Engineer: The site on this DUF6650 family protein from Neglectibacter mixes aromatic loop residues with acidic side chains and exposed backbone. How does a 72-residue minibinder cover the rings while satisfying the polar groups?

The target sequence is MGYRLNEFSTPIGGISWEKYITEEDRIQYLFFYLESKRILTNPISMEVVGECVNSALEIKSVLVEITKDISFSENNLNCIRQMISGCNDFLNNINEADYPHLIYKNKDRWEDLRFDTAMKTFREAFRQPIKEIEKQTGIVFKGHISDMW

The starting binder is SVTIEEIRSLLDEIEAIVRRKKSPKQLNIVHELRARADRIEASKGTISPQAYQFKLRSLKRHLEHALDFLRQ

In silico complex, binder last:
């Protein structure tokens, strides 16, 4: 059975069944959210490591939160778990102290090449499960997850 | 598998209850849910059968929740 996303929602007045949150609603919200995340869409050379760490933590929190109190299909839940794993892997592989000086990035530097690789790996961890969710649900992801430097 | 006929049967039952309760706000919600069902039906043949069933199942869960609430 589905649940309301808002725990404050109760079967009182018109808010219980009238604002019921479905799996489809949660996927639509997730896609809208991810489409706005520059860590997924900006040229990688423009991204700041510390901000990317914060964004990965935020994205992980949202991915966990959207599964709360609602039953997802096994396939879509697995896709969400893959994206969470991508966040954890990125956070484990990135150390802000490794990039102490960077507003300007140049792939001739091994630190910037390492960051480029970590970012491409992170973005691929989202690209694949998003495609699968699109297939399963018919909901279209309107963002472009880029490999551009 | 969920059919559009099943969805419309659930909507008809919900509408009947809402009309007996004379709630214009809830009746507007029923009309919105019926519009959603119509959009899902119109998408048949444009989206995959898998996506079609996903959308019908998601709507059905909403309608079943509505009936559970309204039958109290």
């Amino acid at each position: 059975m589905g649940y309301r996303l808002n725990e404050f929602s109760t079967p009182i007045g018109g808010i219980s069944w009238e604002k019921y949150i479905t799996e489809e609603d949660r996927i639509q919200y997730l896609f809208f959210y991810l489409e706005s995340k520059r860590i997924l869409t900006n040229p990688i050379s423009m991204e700041v490591v510390g901000e990317c760490v914060n964004s990965a933590l935020e994205i992980k929190s949202v991915l966990v939160e959207i599964t709360k109190d609602i039953s997802f299909s096994e396939n879509n839940l697995n896709c969400i778990r893959q994206m969470i794993s991508g966040c954890n892997d990125f956070l484990n592989n990135i150390n802000e102290a490794d990039y102490p000086h960077l507003i300007y990035k140049n792939k001739d530097r091994w630190e910037d090449l390492r960051f480029d690789t970590a970012m491409k790996t992170f973005r691929e961890a989202f690209r694949q499960p998003i495609k699968e969710i699109e297939k399963q649900t018919g909901i279209v992801f309107k963002g472009h997850i880029s490999d551009m430097w | 598998s969920v059919t559009i006929e099943e969805i419309r049967s659930l909507l008809d039952e919900i509408e009947a209850i809402v009309r007996r309760k004379k709630s214009p706000k809830q009746l507007n919600i029923v009309h919105e849910l019926r519009a959603r069902a119509d959009r899902i039906e119109a998408s048949k043949g444009t989206i995959s059968p898998q996506a079609y069933q996903f959308k019908l199942r998601s709507l059905k869960r909403h309608l079943e929740h509505a009936l559970d609430f309204l039958r109290q």

Analyst: It brings its third helix against the site, with some contacts from the other two. All structures and changes in binding here are computed, not measured. Each mutant is compared with the baseline, the best design so far.

Engineer: What does H65F do? The binder's His65, in helix 3, lies against the target's Trp17 and Tyr20.

Analyst: The mutant ranks better and becomes the baseline. Phe65 keeps both partners, and its less polar ring probably suits them. Elsewhere, the binder's Arg36 gains a salt bridge to target Asp25, and its Ser58 gains hydrogen bonds to Thr22 and the Glu24 backbone.

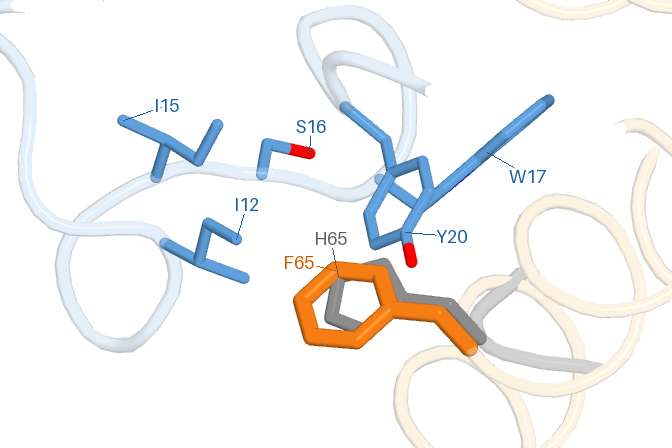
H65F near target Ile15, Trp17 and Tyr20, with the old side chain gray, the new one orange and target residues blue. Each close-up shows one of several predicted models, with close polar atoms joined by dashes; a bond that most other predictions lack is treated as absent in the text.

Engineer: And K55R? Lys55, in helix 3, forms a salt bridge with target Glu24.

Analyst: The modelled interface improves, so this is carried forward. Arg55 rests against Glu24 and hydrogen-bonds to the target backbone at Thr137 and Gly138, plausibly because guanidinium offers several spread-out donors. Binder Ser58 adds a bond to the Glu23 backbone.

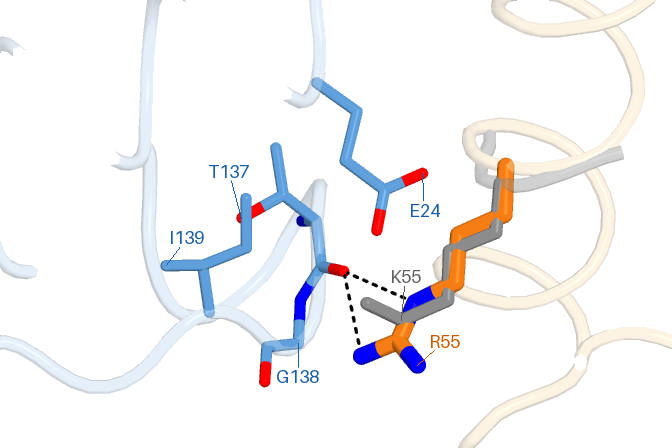
K55R with target Glu24, Thr137 and Gly138.

Engineer: K60R changes a helix 3 lysine with no steady target contact.

Analyst: It ranks about the same, and the baseline stays. Arg60 finds no lasting partner either.

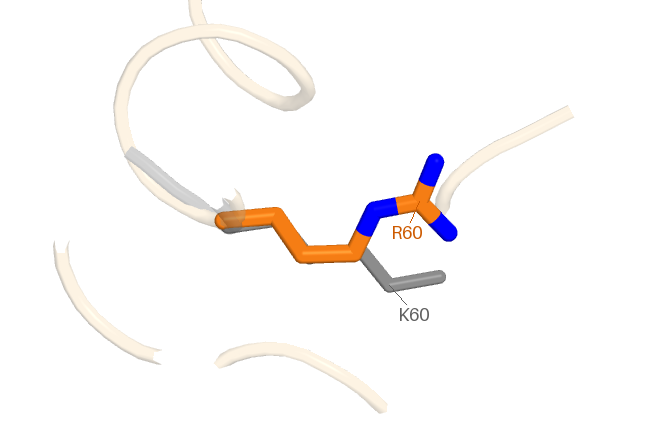
K60R, with no target residue close enough to draw.

Engineer: What about R20E? The binder's Arg20, in helix 1, also lacks a regular partner.

Analyst: Predicted binding is essentially unchanged, so Arg20 stays. The glutamate remains clear of the target, which probably explains the indifference to charge.

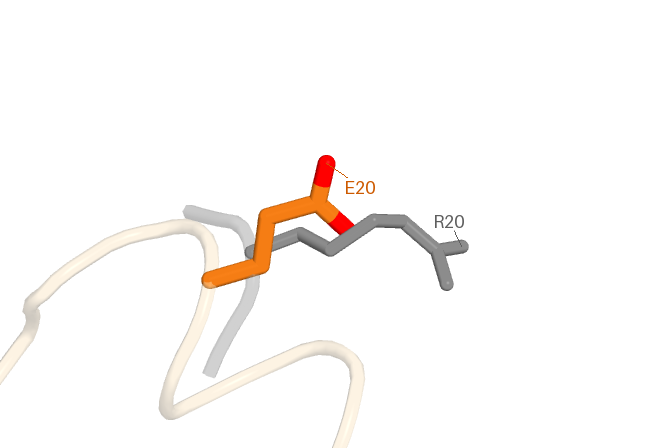
R20E, with no target residue within drawing range.

Engineer: R55P replaces the arginine touching target Glu24, Thr137 and Gly138.

Analyst: That is expected to hurt badly. No reliable bound arrangement emerges. Proline lacks arginine's donors and may also distort helix 3.

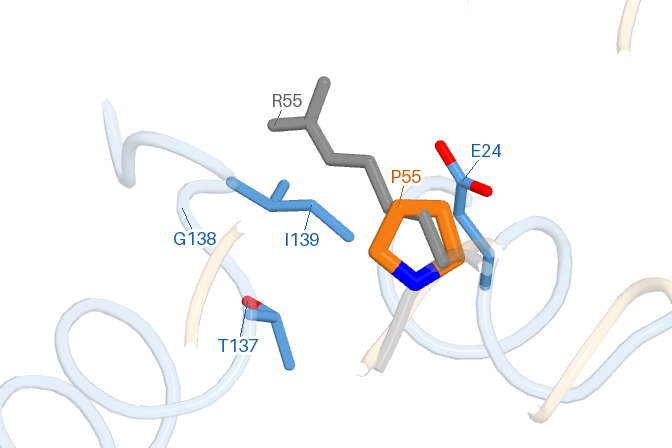
R55P laid onto the earlier pose, beside target Glu24, Thr137 and Gly138.

Engineer: How does A51F fare? Ala51, in helix 3, touches target Thr137.

Analyst: Far worse in the ranking, and the binder's placement becomes uncertain. The space beside Thr137 may be too tight for a ring.

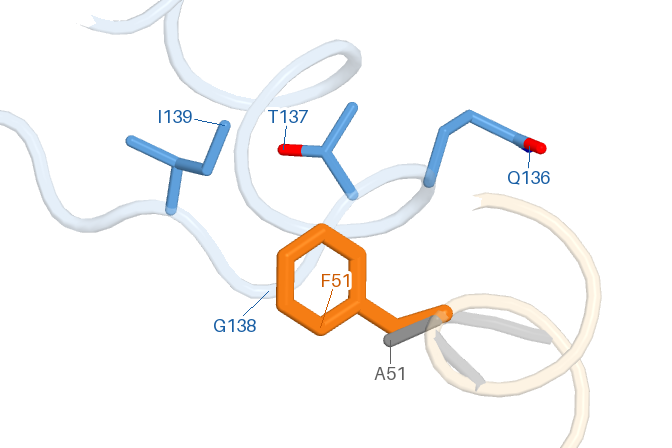
A51F overlaid on the earlier pose, near target Gln136 and Thr137.

Engineer: Q50E alters a helix 3 glutamine that leans on target Gln136 and hydrogen-bonds to it.

Analyst: The two are level by the score, so Gln50 stays. Glu50 loses the close packing but keeps the hydrogen bond, which apparently either side chain can supply.

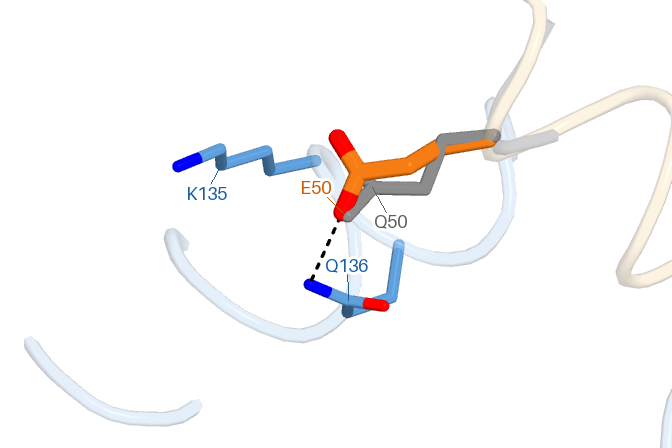
Q50E with target Lys135 and Gln136.

Engineer: And S58Y? Ser58, in helix 3, bonds to the target backbone at Glu23 and Glu24.

Analyst: The mutant is predicted to bind far worse, with no trustworthy docking. Tyrosine retains a hydroxyl, but probably holds it too far out and crowds the backbone.

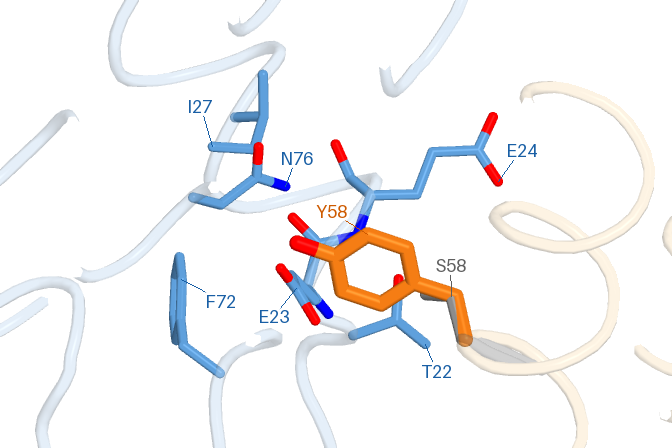
S58Y laid onto the earlier pose, near target Thr22, Glu23 and Glu24.

Engineer: R55L puts leucine where arginine meets target Glu24 and the Thr137 and Gly138 backbone.

Analyst: It is far inferior by the score, and the complex is poorly defined. Leucine favors helices, so the likely problem is losing arginine's reach, charge and donors.

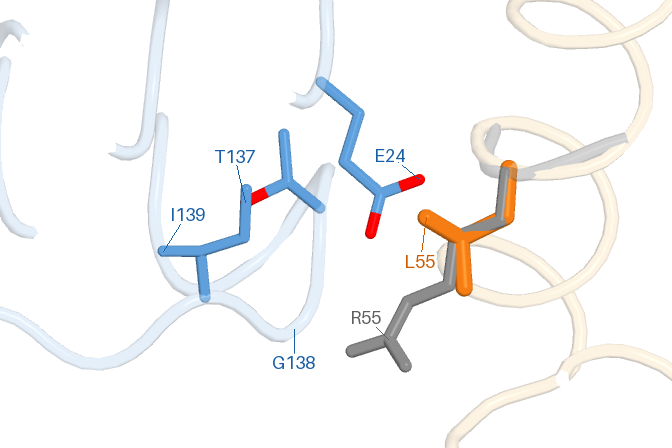
R55L overlaid on the earlier pose, with target Glu24, Thr137 and Gly138.

Engineer: What happens with F65E? Phe65 sits against target Trp17 and Tyr20.

Analyst: The modelled interface deteriorates sharply, leaving no dependable pose. A carboxylate presumably covers those rings poorly and is costly to remove from water.

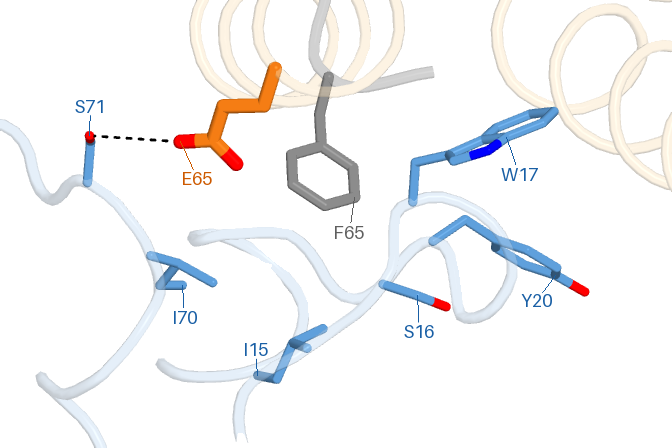
F65E near target Ile15, Trp17 and Tyr20.

Engineer: A66I enlarges a helix 3 alanine that touches target Trp17.

Analyst: This ranks far worse, and the prediction cannot place the binder with confidence. There may be no room for more bulk against the indole.

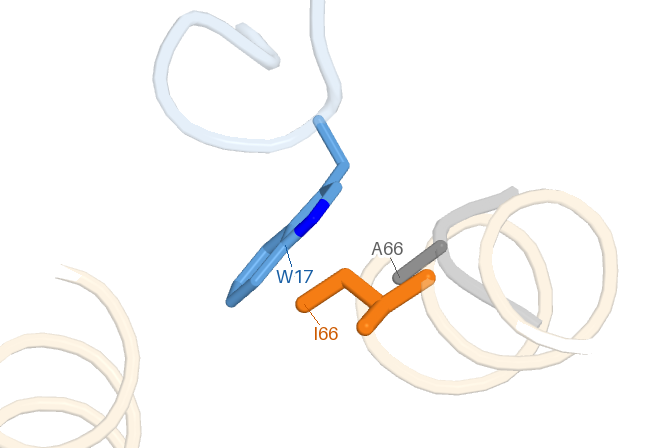
A66I beside target Trp17.

Engineer: And F69R? Phe69, near the end of helix 3, contacts target Ser16 and Trp17.

Analyst: It is expected to help and joins the baseline. Arg69 touches only Trp17, so the contacts alone don't explain the gain. A cation beside the indole could be favorable, but that is an inference.

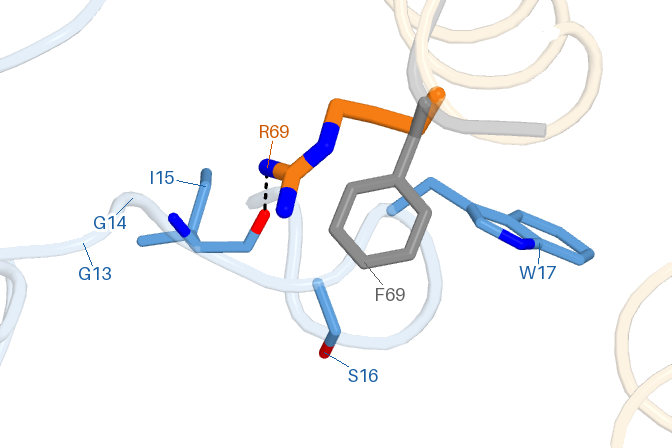
F69R with target Ser16, Trp17 and neighboring loop residues.

Engineer: R55H puts an imidazole in place of the arginine spanning target Glu24, Thr137 and Gly138.

Analyst: Predicted binding is far worse. His55 touches and hydrogen-bonds to Glu24 and bonds to the Thr137 backbone, but misses Gly138. Binder Gln50 loses Gln136, and Arg36 loses a hydrogen bond to Thr22. The shorter, mostly neutral side chain seems unable to stand in for arginine.

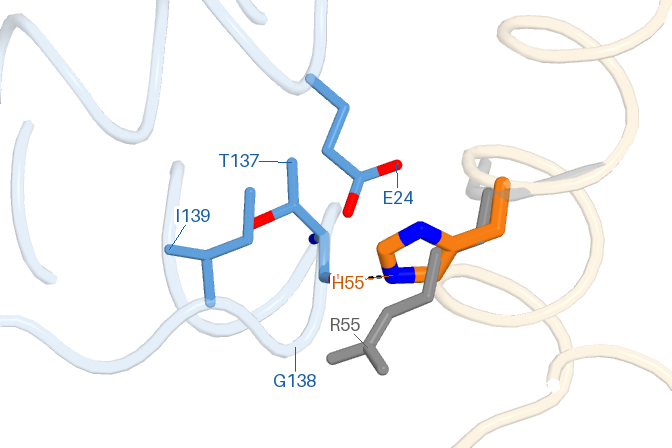
R55H with target Glu24, Thr137 and Gly138.

Engineer: S58T adds a methyl to the serine bonded to the target's Glu23 and Glu24 backbone.

Analyst: The mutant ranks far worse. Thr58 only grazes Thr22, Glu23 and Glu24. Binder Arg36 loses Thr22 and Asp25, and Arg55 no longer rests on Glu24. As with tyrosine, extra bulk probably prevents a close approach.

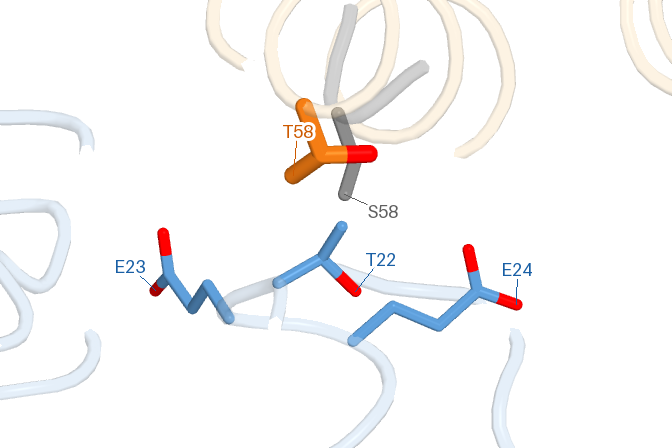
S58T beside target Thr22, Glu23 and Glu24.

Engineer: What of A66M, replacing the alanine against target Trp17 with a flexible chain?

Analyst: It is expected to hurt greatly. Met66 still touches Trp17, but binder His62 loses its hydrogen bond to that residue's backbone, and Gln26 no longer lies against Glu18. The larger side chain may displace the target loop.

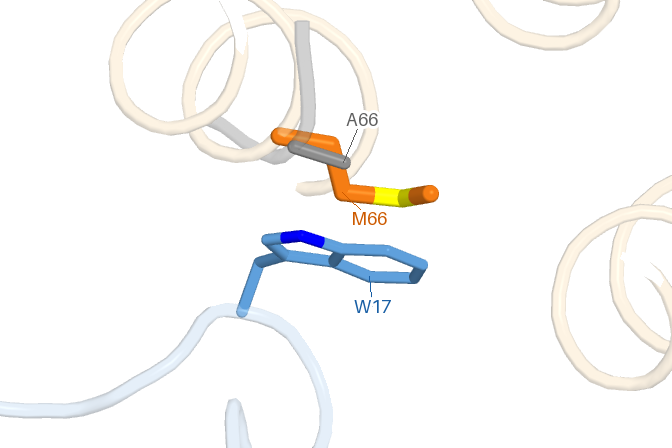
A66M next to target Trp17.

Engineer: A66L puts leucine at that same contact with Trp17.

Analyst: The modelled interface deteriorates severely. Leu66 touches Trp17, as binder Ile14 now does, but His62 loses its backbone bond and Gln26 loses Glu18 altogether. All three larger residues fare much worse, suggesting a size limit.

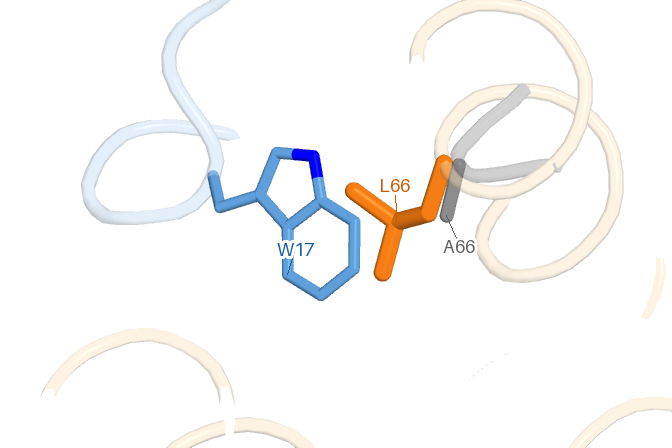
A66L and target Trp17, with the old binder laid onto the new pose.

Engineer: How about R61E? Arg61, in helix 3, forms a salt bridge with target Glu23 and bonds to the Ser71 backbone.

Analyst: That is inferior by the score. Glu61 instead touches and hydrogen-bonds to Tyr20, while binder Arg36 loses Thr22. The new contact apparently cannot make up for those lost, and Glu23 may repel the carboxylate.

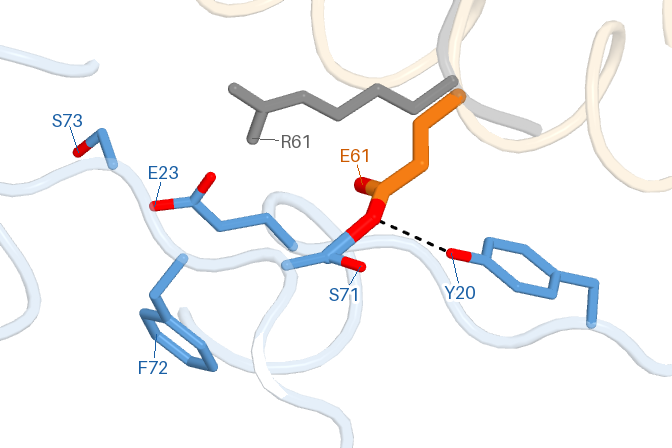
R61E with target Tyr20, Glu23 and Ser71.

Engineer: And F65R? In this baseline, Phe65 touches target Ile15, Trp17 and Tyr20.

Analyst: It is predicted to bind much worse. Arg65 keeps only Tyr20, binder Gln26 loses Glu18, and His62 loses its bond to the Trp17 backbone. With either charge faring badly, this position seems to favor a nonpolar ring.

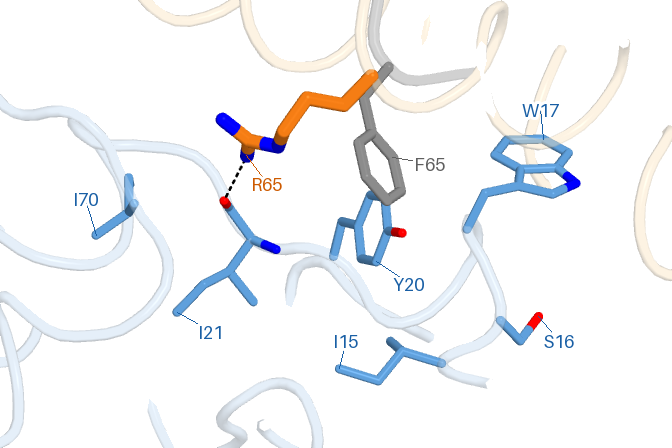
F65R near target Ile15, Trp17 and Tyr20.

Engineer: Which design comes out best overall?

Analyst: The one carrying H65F/K55R/F69R. It ranks far better than the start, and its interface is predicted with confidence.

Its sequence is SVTIEEIRSLLDEIEAIVRRKKSPKQLNIVHELRARADRIEASKGTISPQAYQFRLRSLKRHLEFALDRLRQ

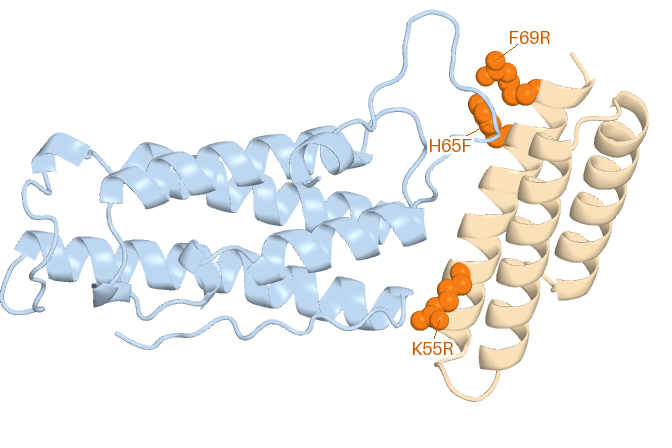
The final complex, with the target pale blue, the binder pale orange and side chains that differ from the start as orange spheres.

Engineer: So what does this target want from a binder?

Analyst: The predictions favor a close fit around target Trp17, with a nonpolar ring at binder position 65, small alanine at 66 and arginine over phenylalanine at 69. The binder's Val18, Gln26, Ile29, His62 and Leu70 complete that surround, though their contributions are untested.

Along the target's acidic stretch, they favor arginine at 55 and 61, where it reaches both a glutamate and backbone, and serine at 58. Binder Arg36 and Phe54 also contact this stretch. Positions 20, 50 and 60 tolerate the replacements tried.

They argue against a large ring at 51, extra bulk at 58 or 66, charge at 65, acid at 61, and proline, leucine or histidine at 55.